# Fitting a nanobody to a CBS domain protein

The surface we're looking at today is a largely helical patch on a CBS domain-containing protein from Actinomycetota, where greasy side chains lie among charged ones. The binder covering it was a nanobody of 120 residues. All the structures and outcomes I'll describe were computed, and none was measured in an experiment.

The target: MLFELMEPEEADPVRQLMKYQKGTAGSVMTSEPVILTPDTTVAEALARIREPQLPPAVAAQVFVTRAPMATPTGRYLGIVHFQRLLREPPAEILGGVLDSGIDPLRPETPMVEVTRQMATYDLVALPVVDGANRLVGAVTVDDVLDHSLPPDWRDRDAPPGGASG

The starting nanobody: QVQLQESGGGLVQPGGSLRLSCAASGSISILDVMGWYRQTPGNQRELVATITILGKTKYADSLKGRFTISRENAENTVYLQMNSLKPEDTAIYYCKYETLLVDLSLESYWGQGTQVTVSS

Residues are numbered sequentially along each chain, without an antibody numbering scheme. At the outset, the binder's CDR1 lay against target Val124, Val141, Val144 and Leu145. CDR2 reached target Ala57 and the acidic Asp142 and Asp146, while CDR3 stretched from target Met111 across to Pro150.

## 1. Ile30Val + Leu31Ile

Adding Ile30Val + Leu31Ile to CDR1 was predicted to make binding tighter, and the pair was kept. Binder residue 30 held on to target Val124 and traded Val141 for Asp122. Residue 31 stayed on target Leu145 but left Val144 for Thr115 and Met118. The whole pose shifted, and binder Tyr37 and Thr50 gained hydrogen bonds to target Arg154, at its backbone in the case of Tyr37. That reseating may have mattered as much as either side chain.

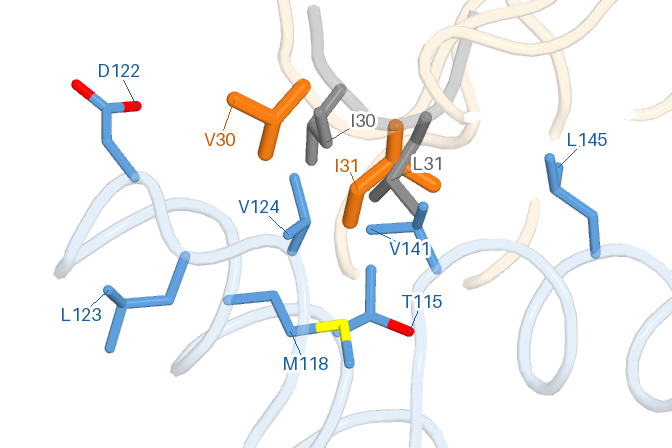
Leu31Ile + Ile30Val near target Thr115, Met118, Asp122 and Val124, with old side chains gray, new ones orange and target residues blue. Only one of the repeated predictions is pictured each time, with dashes for its possible hydrogen bonds; the text follows the consensus of the predictions, so the two can differ.

## 2. Glu98Ile

Following Glu98Ile in CDR3, the binder was expected to grip more tightly, and this became the best design so far. Both side chains packed against target Trp153, but isoleucine presumably suited the aromatic ring better than a carboxylate that prefers water. Binder Lys58 also lost its close like-charge approach to target Arg154.

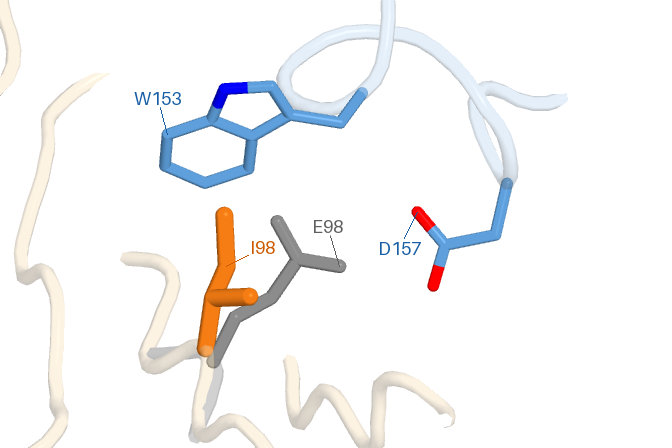
Glu98Ile beside target Trp153 and Asp157.

## 3. Asp32Asn + Ile53Thr + Leu54Lys + Leu104Lys

The modeled complex suggested that Asp32Asn + Ile53Thr + Leu54Lys + Leu104Lys greatly loosened binding, so the set was dropped. No reliable pose emerged. Binder residues 32 and 53 had only grazed the target, whereas Leu54 had rested on target Ala57, Val124, Val141 and Asp142, and Leu104 on Met111, Val112 and Thr115. I suspect the lysines, since they brought charge to mostly nonpolar sites.

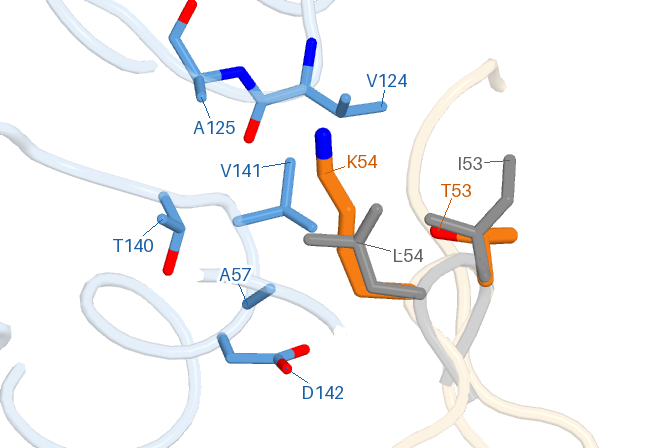
Leu54Lys + Ile53Thr, laid onto the earlier pose, near target Ala57, Val124, Val141 and Asp142.

## 4. Lys56Ile + Ile98Asp + Leu104Asn

If the binder carried Lys56Ile + Ile98Asp + Leu104Asn, the prediction went, it would bind far less strongly. The variant had no dependable placement and was set aside. It gave up binder Lys56's salt bridge to target Asp146, and put polar groups where hydrocarbon had met target Trp153 and the Met111 patch. Any of these could have hurt.

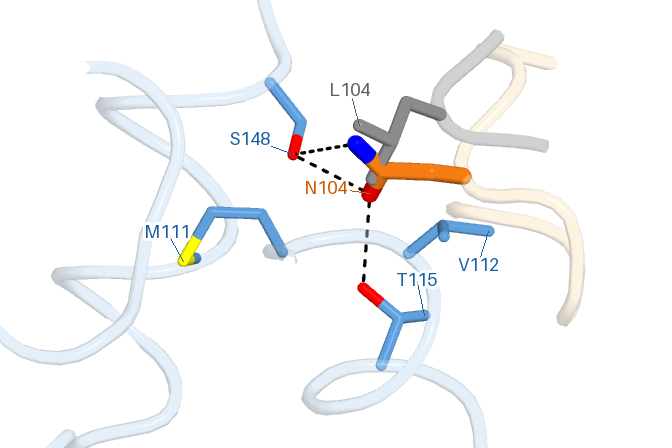
Leu104Asn with target Met111, Val112 and Thr115.

## 5. Thr50Val

Here was my read on Thr50Val: probably a large loss in predicted affinity, and threonine stayed. This CDR2 residue had packed against target Arg154 and hydrogen-bonded to it, and with valine the model found no convincing pose. Valine has nearly the same shape but lacks the hydroxyl, which points to that hydrogen bond as an anchor.

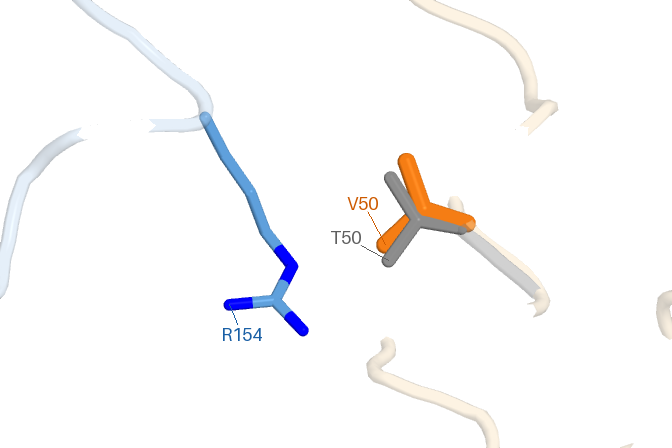
Thr50Val, laid onto the earlier pose, beside target Arg154.

## 6. Lys56Trp

On the matter of Lys56Trp, computed binding suffered badly, and lysine was retained. In CDR2, it had lain along target Asp142 and paired with Asp146. The tryptophan variant could not be placed with confidence. Lost charge, added bulk or both could explain that, as a rigid, neutral ring makes a poor partner for an acidic patch.

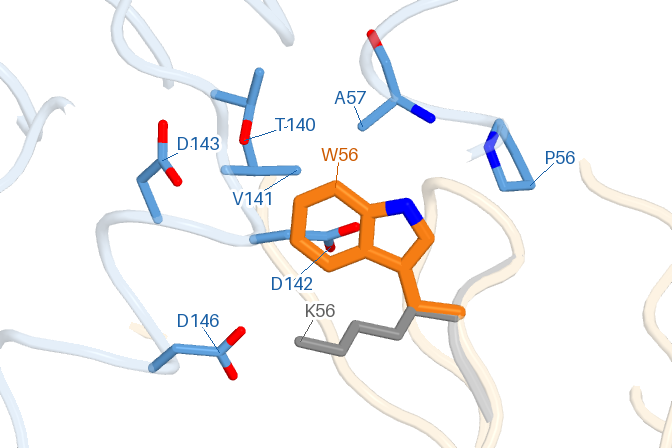
Lys56Trp, laid onto the earlier pose, near target Asp142 and Asp146.

## 7. Val102Gly

Adding Val102Gly to CDR3 left predicted binding about the same, so the best design so far kept its valine. That side chain had packed against target Thr115 and Arg116, while glycine only brushed those residues and Val112. Apparently this contact was worth little.

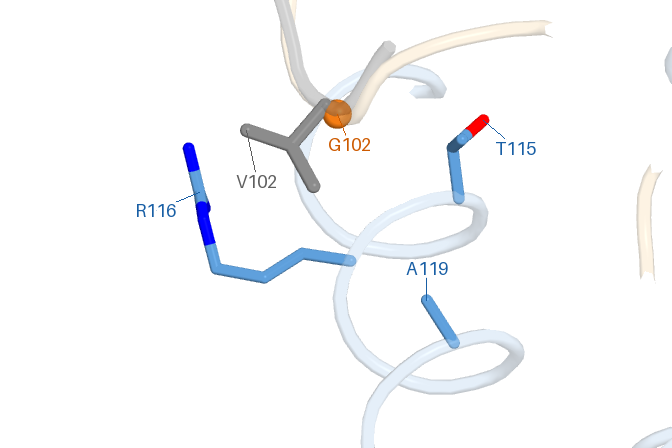
Val102Gly near target Thr115 and Arg116.

## 8. Val30Thr + Thr52Asn + Leu100Ile + Ser108Leu

Following Val30Thr + Thr52Asn + Leu100Ile + Ser108Leu, the binder was expected to hold far less tightly, and the mutations were discarded. Binder Val30 had touched target Asp122, and Leu100 had touched Thr115 and Leu149. Binder Thr52 and Ser108 had hydrogen-bonded to target Asp142 and Asp157, respectively. Leucine cannot make such a side-chain bond, and asparagine changes its geometry, but without a trustworthy pose I can't assign blame.

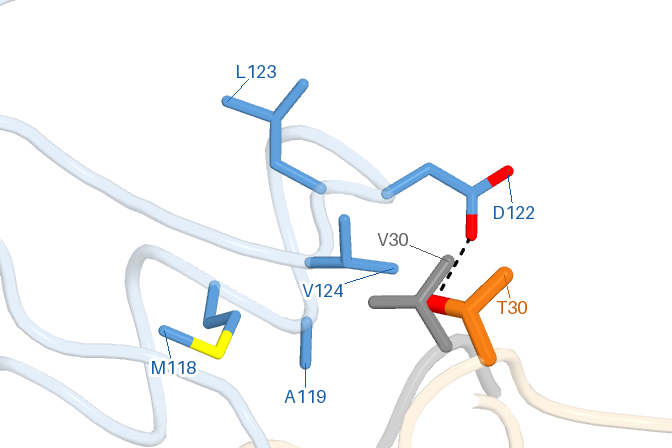
Val30Thr near target Asp122, Leu123 and Val124.

## 9. Leu54Met + Lys58Leu + Ile98Leu

The modeled complex suggested that Leu54Met + Lys58Leu + Ile98Leu loosened binding, and none was carried forward. Binder Met54 kept leucine's partners and added target Pro56. However, binder residue 58 let go of target Arg154, and residue 98 left Trp153 and merely skimmed Leu149. Binder Leu106 lost Trp153 too. Other residues stepped in, Leu47 on target Arg154 and Thr50 on Trp153, but perhaps they were poor substitutes.

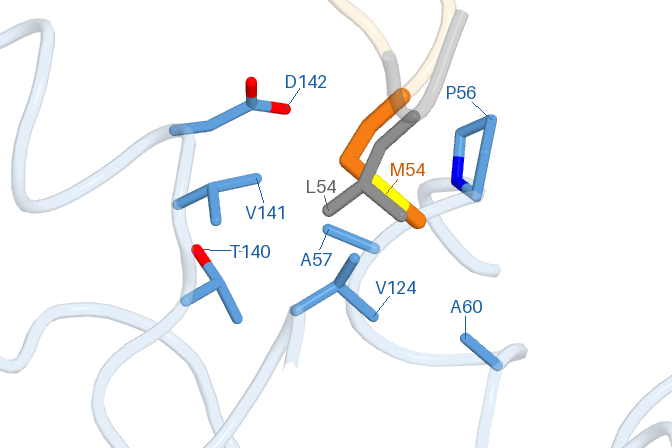
Leu54Met among target Pro56, Ala57, Val124, Val141 and Asp142.

## 10. Leu54Arg + Val102Asn

If given Leu54Arg + Val102Asn, the binder was predicted to bind less strongly, so both were left behind. Binder Arg54 made a salt bridge with target Asp142 and a hydrogen bond to the backbone of Ala57, but lost Val141. Binder Asn102 kept target Arg116 and lost Thr115. Since residue 102 had tolerated glycine, I lean toward the arginine as the cause: its new bonds may not have repaid the cost of pulling a charge out of water.

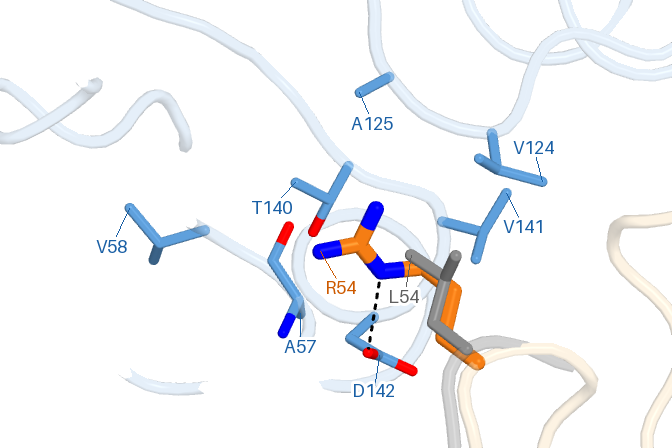
Leu54Arg near target Ala57, Val124, Thr140 and Asp142.

## 11. Asp32Met + Val33Met + Thr52Tyr + Leu104Thr

My read on Asp32Met + Val33Met + Thr52Tyr + Leu104Thr was a probable steep drop in modeled affinity. No credible pose was found, and the set was dropped. Binder Asp32 had hardly met the target, but Val33 had sat against target Leu145 and Trp153, and Thr52 had bonded to Asp142. Larger residues might have crowded those sites, while threonine at 104 offered less hydrocarbon to the target's Met111 patch.

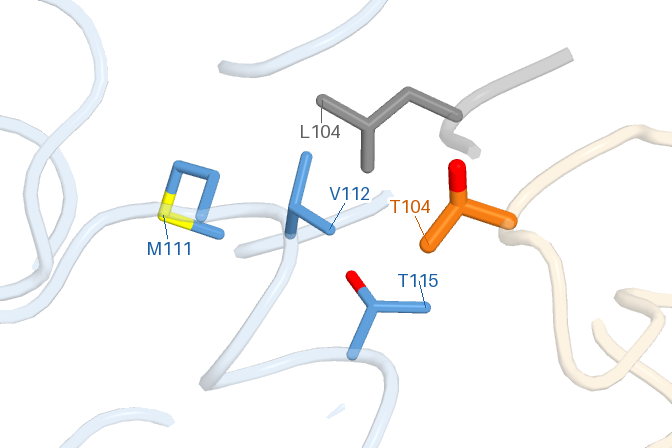
Leu104Thr, laid onto the earlier pose, by target Met111, Val112 and Thr115.

## 12. Ile31Val

As for Ile31Val, predicted binding improved, giving a new best design so far. In CDR1, isoleucine had packed against target Thr115, Met118 and Leu145. Valine touched these only lightly, along with Ala119 and Val141. Binder Val30 regained target Val124, while Ser108 lost its hydrogen bond to Asp157. The contacts don't readily explain the gain, though isoleucine may have been an awkward shape here.

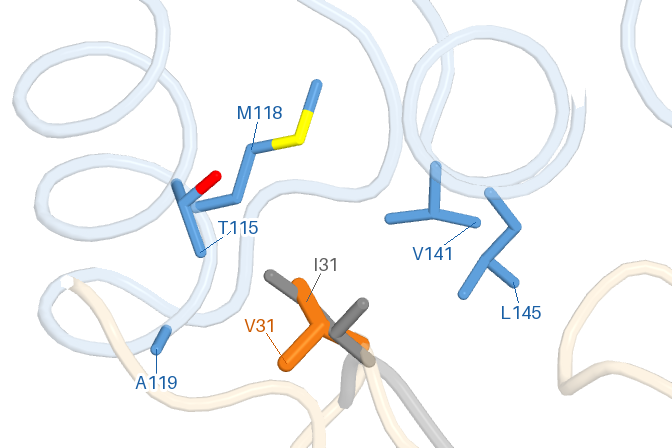
Ile31Val among target Thr115, Met118, Ala119, Val141 and Leu145.

## 13. Val31Leu + Asp32Gln + Lys56Arg + Leu106Ser

Adding Val31Leu + Asp32Gln + Lys56Arg + Leu106Ser was expected to make binding tighter, and all four were adopted. Leucine, back at binder position 31, packed against target Thr115, Met118, Ala119, Val141 and Val144. Binder Arg56 kept the salt bridge to target Asp146 and added one to Asp142, though it came close to the like-charged Arg154. Binder Gln32 just reached target Leu145, and Ser106 gave up Trp153 and only grazed Leu149. Fuller packing at 31 and arginine's broad charged group are plausible contributors, but neither was tested alone.

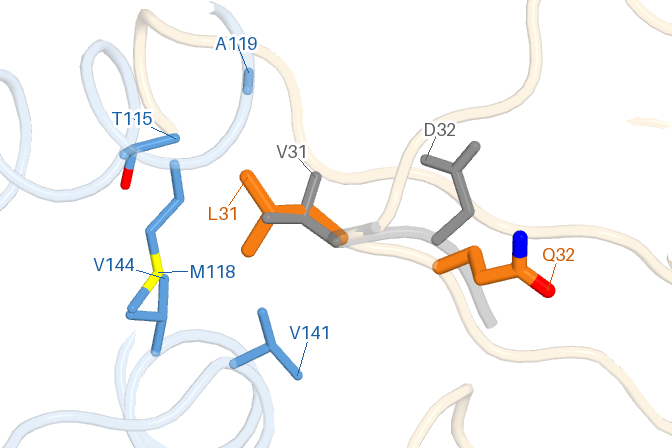
Val31Leu + Asp32Gln near target Thr115, Met118, Ala119, Val141 and Val144.

## 14. Leu31Ile + Leu100Tyr

Following Leu31Ile + Leu100Tyr, the modeled binder held the target far less tightly, and both leucines stayed. Binder Ile31 picked up target Leu145 but lost Met118, Val141 and Val144. Binder Tyr100 left target Thr115, reached Leu149 and hydrogen-bonded to the backbone of Ser148. Binder Leu104 also came off target Met111. The new bond seemingly could not offset so much disturbed packing.

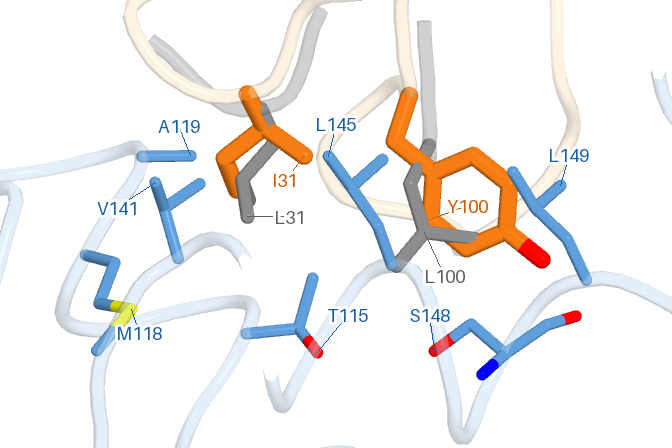
Leu31Ile + Leu100Tyr near target Thr115, Met118, Leu145, Ser148 and Leu149.

## 15. Ile53Arg + Arg56Tyr + Leu100Phe + Val102Arg

The modeling suggested that Ile53Arg + Arg56Tyr + Leu100Phe + Val102Arg loosened binding sharply. The variant lacked a reliable pose and was not kept. Tyrosine could not replace binder Arg56's salt bridges, and phenylalanine added bulk where Leu100 had met target Thr115 and Ser148. The new arginines replaced residues that had grazed target Val124 and Val141, at 53, and packed on the positive Arg116, at 102. Each was a possible mismatch.

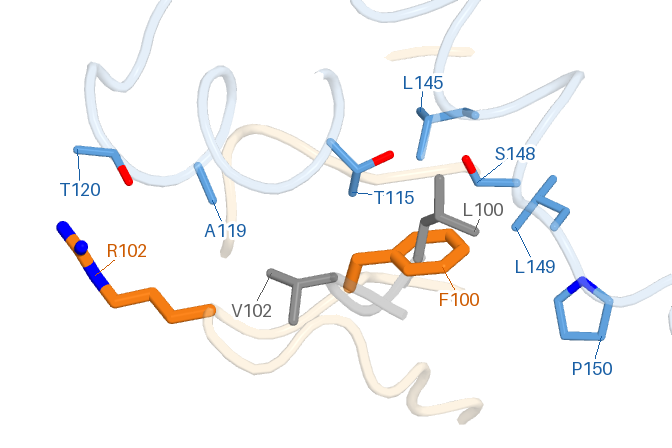
Leu100Phe + Val102Arg near target Thr115, Ala119, Ser148 and Leu149.

## 16. Val33Ile + Leu54Val + Ser108Thr

With Val33Ile + Leu54Val + Ser108Thr, the binder was predicted to bind more strongly, and these were carried forward. Binder Ile33 kept target Leu145 and Trp153, now with a little more hydrocarbon. Binder Val54 traded target Asp142 for Pro56 while holding Ala57, Val124 and Val141, giving it wholly nonpolar partners. Residue 108 had no lasting contact before or after, and binder Lys96 gained a hydrogen bond to the backbone of target Trp153. The credit belongs to the set.

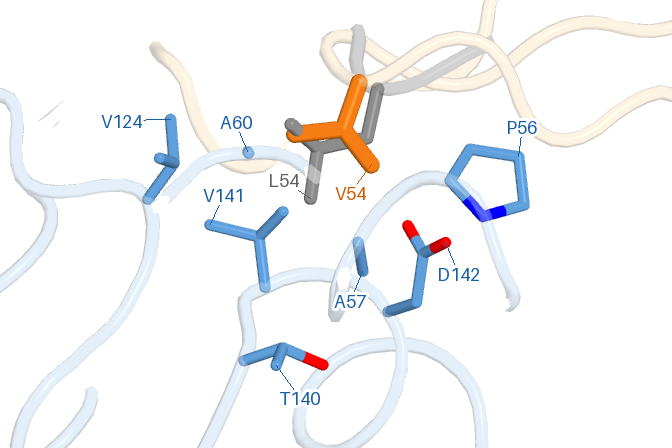
Leu54Val among target Pro56, Ala57, Val124 and Val141.

## What this target wants

Step 16 gave the best design overall, with a confidently modeled interface and predicted binding far better than at the start. It combined the changes from steps 1, 2, 12, 13 and 16.

The final nanobody: QVQLQESGGGLVQPGGSLRLSCAASGSISVLQIMGWYRQTPGNQRELVATITIVGRTKYADSLKGRFTISRENAENTVYLQMNSLKPEDTAIYYCKYITLLVDLSSETYWGQGTQVTVSS

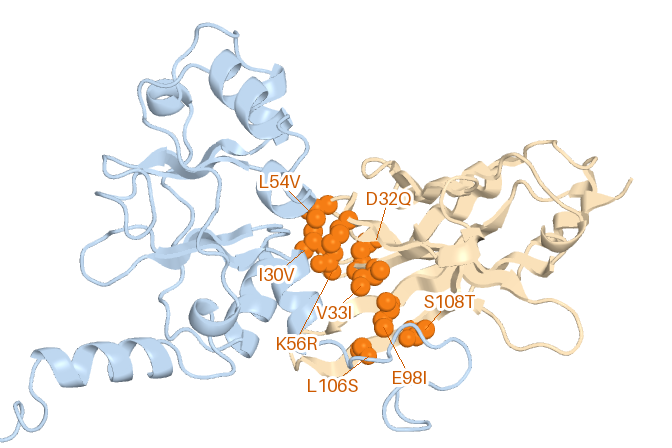
The whole final complex, with the target pale blue, the binder pale orange and side chains that differ from the start as orange spheres.

The predictions favor aliphatic side chains over the target's greasy surface. On the binder, that means Val30 and Val54 by target Val124 and Val141, Leu31 among Thr115, Met118 and Val144, and Ile33 and Ile98 against Trp153. It also means Leu100 by target Thr115 and Ser148, and Leu104 on Met111 and Val112. Among these, only isoleucine at 98 was supported by a mutation made alone.

Around that packing, the predictions favor well-matched polar partners: a hydroxyl at binder position 50 for target Arg154, helped by Tyr37, and Thr52 with a positive residue at 56 for target Asp142 and Asp146. Position 102 appeared to need little side chain.

The clearest things to avoid were removing the hydroxyl at 50 and putting tryptophan at 56. Charge at 54, polar residues at 104 and aromatic rings at 100 also fared poorly in the predictions, but always alongside other mutations, so those warnings are less certain.